# Side-chain changes in a nanobody against a Bifidobacterium protein

The target was the IrrE N-terminal-like domain-containing protein from Bifidobacterium, possibly a single domain of it.

Target sequence: MLIDRRITYTRKRCALVHELVHWRHGDDTSNGCNGGKLEQRCRRETAILLIDPAEYALAERMYDSNPYQIAAELNVTVQVIEDYKNWLHDSVAA

Starting nanobody, numbered sequentially along the chain: QVQLVESGGGLVQAGGSLRLSCAASGSISNALLVGWYRQAPGKQREVVATSIAYDLLYYADSVKGRFTISRDNDKNTVDLQMNNLKPEDTADYYCRAILKDSSGYVVDYWGQGTQVTVSS

The two are predicted to dock like this:
Amino acid sequence: MLIDRRITYTRKRCALVHELVHWRHGDDTSNGCNGGKLEQRCRRETAILLIDPAEYALAERMYDSNPYQIAAELNVTVQVIEDYKNWLHDSVAA
Amino acid sequence: QVQLVESGGGLVQAGGSLRLSCAASGSISNALLVGWYRQAPGKQREVVATSIAYDLLYYADSVKGRFTISRDNDKNTVDLQMNNLKPEDTADYYCRAILKDSSGYVVDYWGQGTQVTVSS
């Protein structure tokens, strides 16, 4: 199986934005955000930064909510899509 | 800063209809979520309907089939068409928009509300 160069770039892009989120919160990434609520917060903010809402809505319709196809369309990891969907679900309850 | 202003509330008899409108002072075309919420006296605020972009809609079970949320990005409005109204729909209705600012932070905007009273 050949690694798609787009997948490798996508993973690097998502990781970079995730690190930038830690930096803007002042997190100690050397020991800091392994699991728990702090990492969940960072993952949610990362997804919000990476995903344009209009593009997400179009991809949702186009691919019938398939997270793997949506992730490929938006050039993000599946984890980013899942984090975005979970954040949206929680936000509805306000 | 975005301001949300609701209109269309009032007194209506059971079985009747109302259309609520929410006007935004700025663009909501890229809002992460827009929606309508309501709060009856002595109760917690609850979701009525939300829209994530144009096609991803959520309705509370109590209003499914009776209420329809719609948005017009050109007019910067979010409307709630309420049909077959019941006394239990009596509440203050609030418009909400969640937007992403230029720095990528989430900002949660609420309107001041419009009163809907459904008489039996």

Every structure and every gain, loss or tie in binding described here was a computational estimate, not a measurement.

Variant 1. Swapped into the starting design, which was the first baseline, the Ala53→Tyr change was predicted to impair binding severely. In the binder's CDR2, Ala53 had only grazed the target's Pro53 and Ala57. With tyrosine there, the complex could not be modelled reliably. A gap that accepted a methyl group may have been too shallow for an aromatic ring.

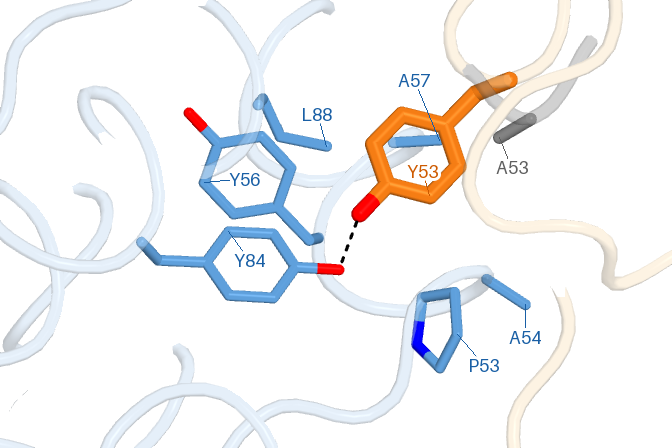
Ala53→Tyr near target Pro53, Ala54 and Ala57, with the old side chain in gray, the new one in orange and the target's residues in blue. The close-ups each come from a single predicted structure, whose polar contacts are dashed; some don't hold up in repeat predictions, and the text doesn't count them.

Variant 2. The predicted effect of Leu33→Val on binding was strongly negative. This CDR1 leucine had rested against the target's Ser91 and Val92, and the variant gave no dependable model of the complex. Valine is also hydrophobic, but it is shorter and branches next to the backbone, so it probably could not fill the same space.

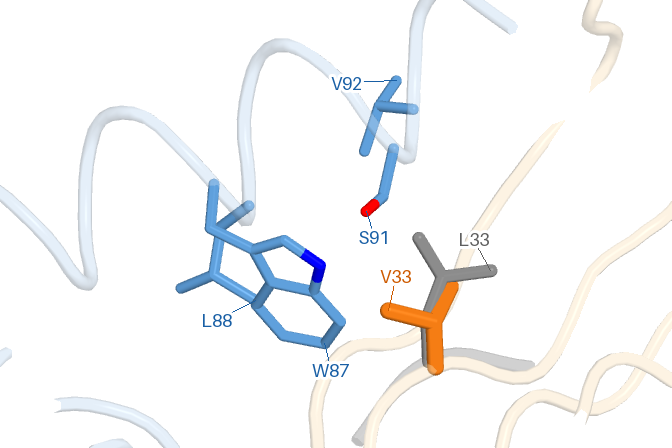
Leu33→Val with target Trp87, Leu88, Ser91 and Val92.

Variant 3. The Leu56→Ile variant's predicted affinity sank below the baseline. Leu56, in CDR2, had lain against Tyr56, Ala57 and Glu60 on a target helix, whereas the isoleucine variant's placement was uncertain. The two side chains are isomers, which suggested that the position of the branch mattered to the fit.

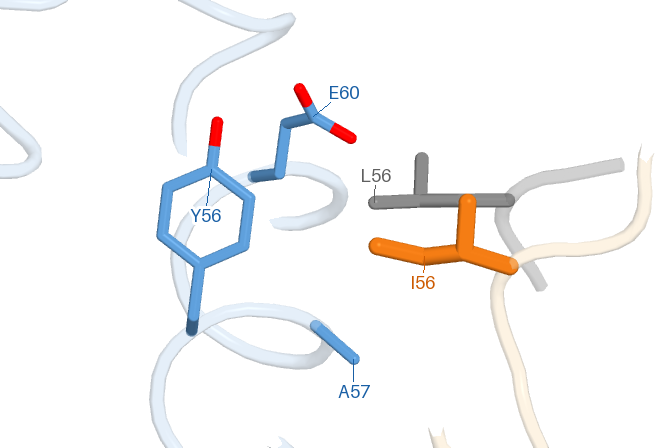
Leu56→Ile with target Tyr56, Ala57 and Glu60.

Variant 4. Introduced into the baseline, Thr50→Ile greatly weakened modelled binding. The CDR2 threonine had made only slight contact with the target's Val92. Isoleucine might have extended that hydrophobic contact, but no convincing complex emerged. Either the added bulk or the loss of the hydroxyl could have been responsible.

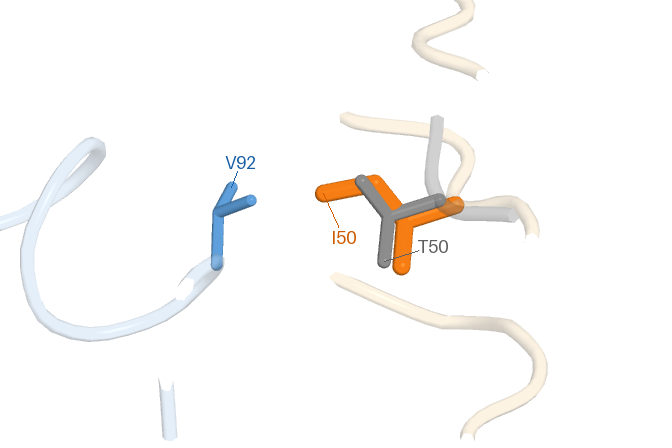
Thr50→Ile beside target Val92.

Variant 5. The computed effect of Ser103→Asp on binding was positive, and this variant became the baseline. Before and after the change, this CDR3 residue formed a backbone hydrogen bond to the target's Arg24, so the contacts did not explain the gain. A negative charge in the neighborhood of an arginine may have helped at longer range, although no salt bridge appeared.

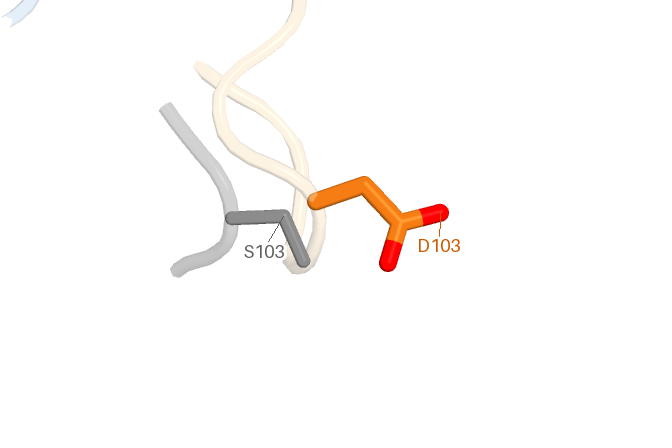
Ser103→Asp, with no target residue close enough to be drawn.

Variant 6. With Ala53→Tyr added to the Asp103 design, predicted affinity fell far below the baseline. In this background the binder's Ala53 had sat against the target's Ala54. Tyrosine again left the binding arrangement unresolved, consistent with a close approach that had little room for a ring.

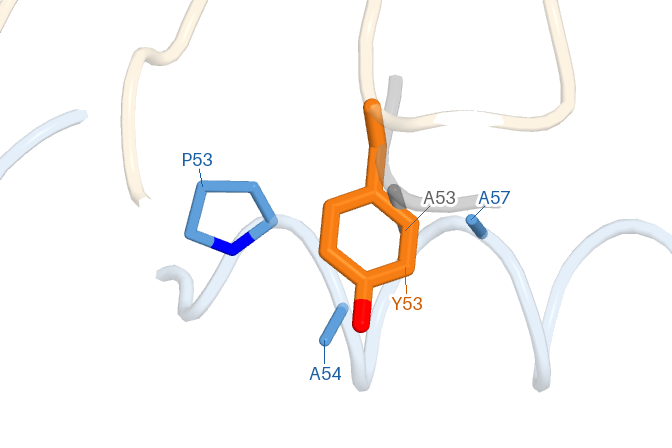
Ala53→Tyr with target Pro53, Ala54 and Ala57.

Variant 7. Swapped into the baseline, Tyr105→Arg left predicted binding about the same, and it was not carried forward. The CDR3 tyrosine had lain along the target's Arg24. Arginine kept that contact but brought two positive charges close together. Its long side chain may have supplied enough packing surface to offset any repulsion.

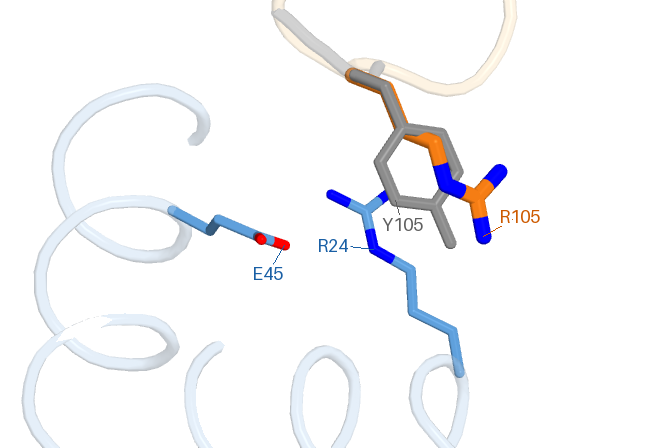
Tyr105→Arg with target Arg24 and Glu45.

Variant 8. The effect of Thr50→Met on computed binding was sharply negative. The binder's light touch on target Val92 gave way to a complex that could not be placed with confidence. Flexible methionine thus fared like branched isoleucine. Both are larger than threonine and lack its hydroxyl, so size and polarity remained equally plausible explanations.

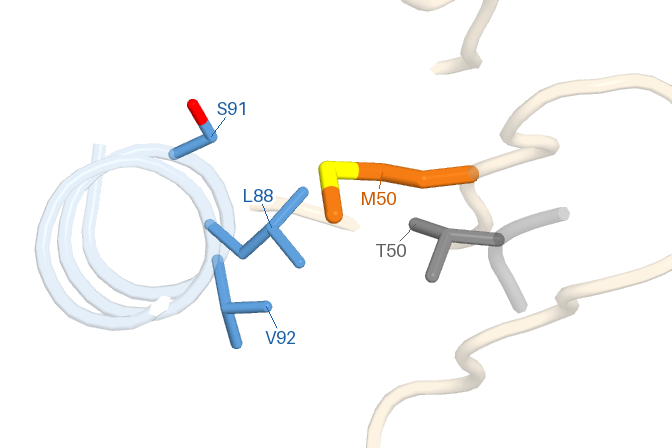
Thr50→Met with target Leu88, Ser91 and Val92.

Variant 9. The Ala53→His + Lys100→Arg variant's expected affinity dropped far below the baseline. The binder's Ala53 had contacted target Ala54, while Lys100, in CDR3, had packed against target Ile48 and hydrogen-bonded to its backbone. No reliable structure was obtained. Another ring at position 53 was a reasonable suspect, but the two changes were not tested separately.

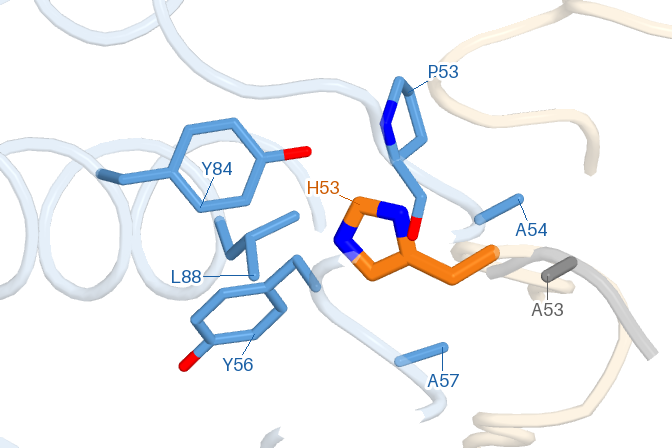
Ala53→His, one of the two changes, near target Pro53, Ala54 and Ala57.

Variant 10. Placed in the baseline, Ile52→Val was predicted to impair binding. Both side chains at this CDR2 position contacted the target's Leu88. Valine has one carbon fewer and may have covered the leucine less fully in this background, but the contacts themselves showed no clear cause.

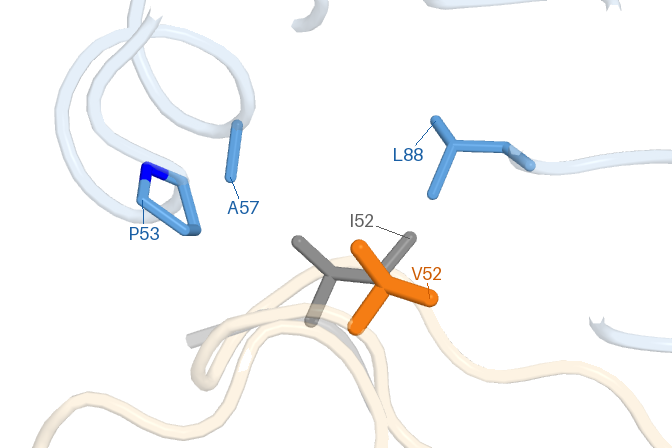
Ile52→Val with target Pro53, Ala57 and Leu88.

Variant 11. The predicted effect of Ile52→Val + Gly104→Leu was positive, and both changes entered the baseline. Val52 kept its contact with target Leu88 and also reached target Pro53. In CDR3, Gly104 had scarcely met the target's Arg24 and Leu49, whereas Leu104 settled against Leu49. Elsewhere, the binder's Leu33 lost contact with target Ser91, and Lys100 lost its hydrogen bond to the backbone of target Ile48. Since Val52 alone had been unfavorable, the gain probably came from the new leucine-to-leucine contact or from the two changes acting together.

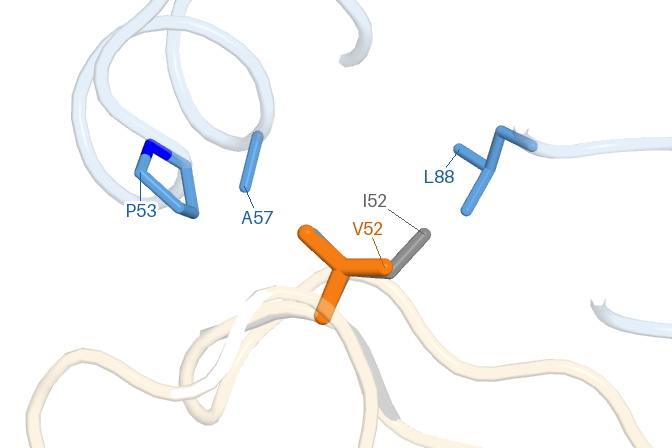
Ile52→Val, one of the two changes, with target Pro53, Ala57 and Leu88.

Variant 12. When Ala53→Tyr was tried beside Val52, modelled affinity sank far below the baseline. The binder's alanine had still been touching target Ala54, and tyrosine once more produced no trustworthy complex. Shortening the neighboring side chain had apparently not made room for it.

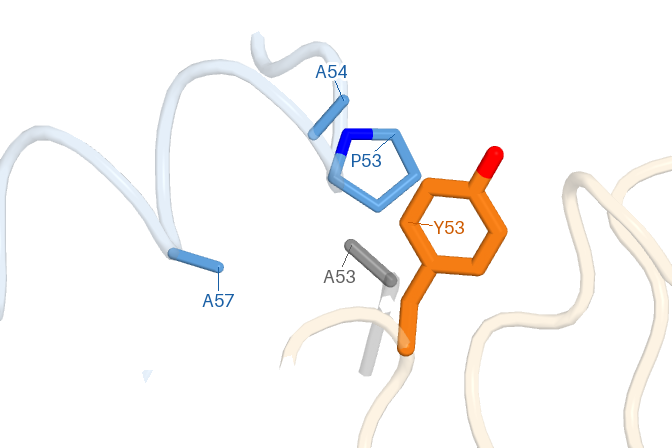
Ala53→Tyr with target Pro53, Ala54 and Ala57.

Variant 13. Swapped into the baseline, Asn30→Val + Asp55→Met caused a large loss of predicted binding. Asn30, in CDR1, had only brushed the target's Pro53, but Asp55, in CDR2, had packed against the target's Arg61 and formed a salt bridge with it. The variant's position on the target was unclear. Neutral methionine cannot make that charge pair, which was a likely cost, though Val30 may also have contributed.

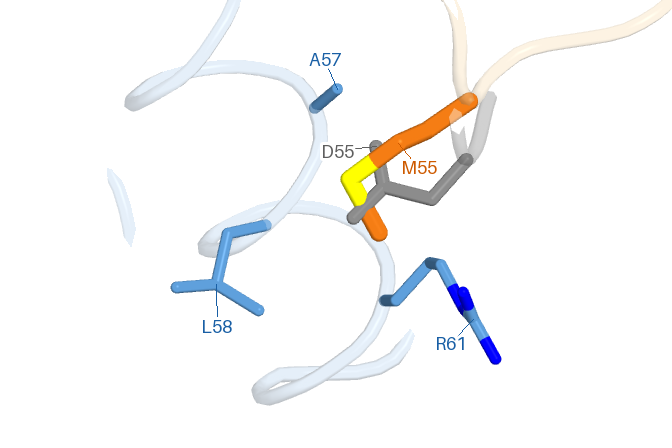
Asp55→Met, one of the two changes, with target Ala57, Leu58 and Arg61.

Variant 14. The computed effect of Asp55→Ser + Ile98→Leu was strongly negative. Serine removed the charge that had paired with target Arg61, and leucine reshaped a CDR3 side chain that had rested on target Trp87. The model was too uncertain to show new contacts. Both variants lacking Asp55 had now done badly, which pointed to the salt bridge, but each carried a second change.

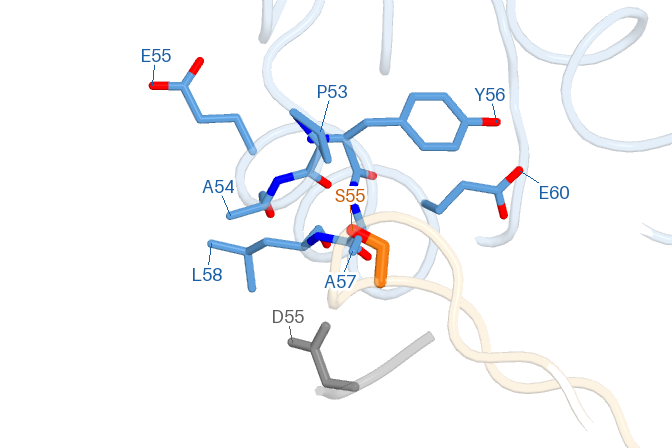
Asp55→Ser, with the variant laid onto the earlier design's pose, near target Ala54, Ala57 and Glu60.

Variant 15. The Lys100→Leu variant's predicted affinity rose above the baseline, and the change was kept. The binder's lysine, having already lost its hydrogen bond, had merely packed against target Ile48. Leucine preserved that contact without placing a charge beside a hydrophobic surface, a plausible reason for the gain. In addition, the binder's Leu33 regained contact with target Ser91, and Leu104 made a backbone hydrogen bond to target Arg24.

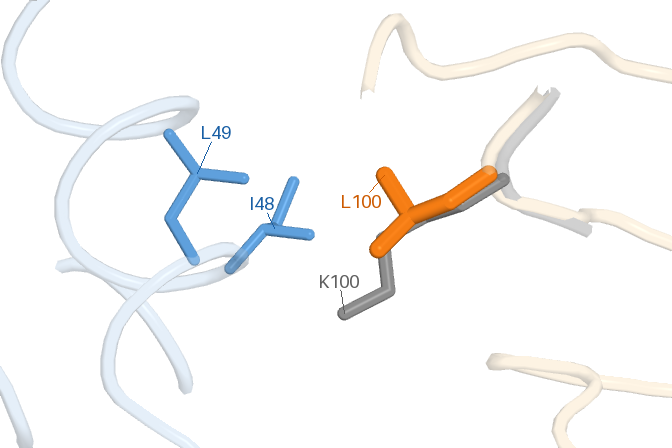
Lys100→Leu with target Ile48 and Leu49.

Variant 16. Introduced into the baseline, Arg96→Tyr was predicted to impair binding greatly. This CDR3 arginine had hydrogen-bonded to the backbone of the target's Ser91, and the variant yielded no credible binding arrangement. Tyrosine can also donate a hydrogen bond, but its rigid ring probably could not reproduce the reach and geometry of arginine.

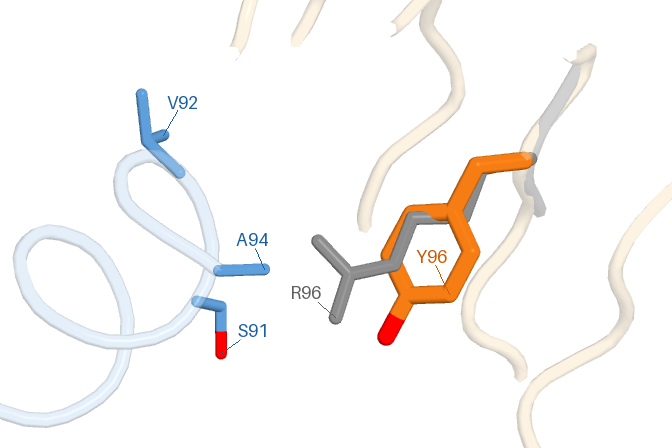
Arg96→Tyr, with the variant laid onto the earlier design's pose, near target Ser91, Val92 and Ala94.

Variant 17. The effect of Leu33→Met + Arg96→Ile on expected binding was heavily negative. The binder's Leu33 had packed against target Ser91 and Val92, and Arg96 had bonded to the Ser91 backbone. The altered complex could not be modelled dependably. Isoleucine's side chain cannot donate a hydrogen bond, and methionine differs from leucine in shape, so either change could have disturbed this patch.

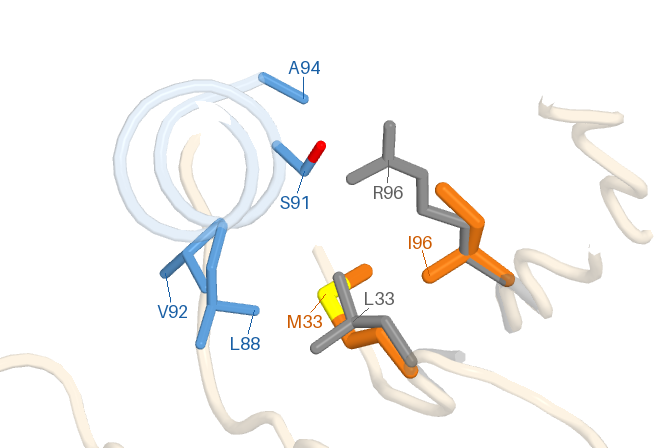
Leu33→Met + Arg96→Ile, with the variant laid onto the earlier design's pose, near target Leu88, Ser91, Val92 and Ala94.

The best design overall was variant 15, which carried Ile52→Val + Lys100→Leu + Ser103→Asp + Gly104→Leu. It was predicted to bind far better than the starting nanobody, and its interface was modelled with confidence.

Final sequence: QVQLVESGGGLVQAGGSLRLSCAASGSISNALLVGWYRQAPGKQREVVATSVAYDLLYYADSVKGRFTISRDNDKNTVDLQMNNLKPEDTADYYCRAILLDSDLYVVDYWGQGTQVTVSS

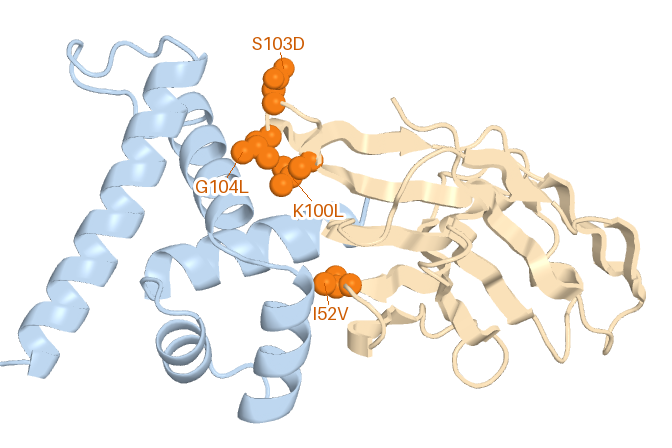
The whole final complex, with the target in pale blue, the binder in pale orange and the side chains that differ from the start as orange spheres.

The predictions favored hydrophobic cover for the target's Ile48 and Leu49, supplied by the binder's Leu32, Leu100, Leu104 and Val106. A second hydrophobic patch, the target's Trp87, Leu88 and Val92, was met by Leu32, Leu33, Thr50, Val52, Tyr58 and Ile98. Shape appeared to matter as well as hydrophobicity: leucine was preferred to valine at binder position 33 and to isoleucine at 56, and Val52 was favorable only in company with Leu104.

Among polar contacts, the models favored Arg96, which together with framework Tyr37 bonded to the target backbone around Ser91 and Val92. They also supported an acidic residue at binder position 55, opposite target Arg61, although only paired changes tested it. Near target Arg24, aspartate was preferred to serine at binder position 103, while 105 accepted either tyrosine or arginine.

The predictions argued against rings at binder position 53, larger nonpolar side chains at 50, and giving up the salt bridge at 55 or the hydrogen bond at 96. They favored keeping those positions intact and fitting nonpolar side chains from CDR3 against the target's Ile48 and Leu49.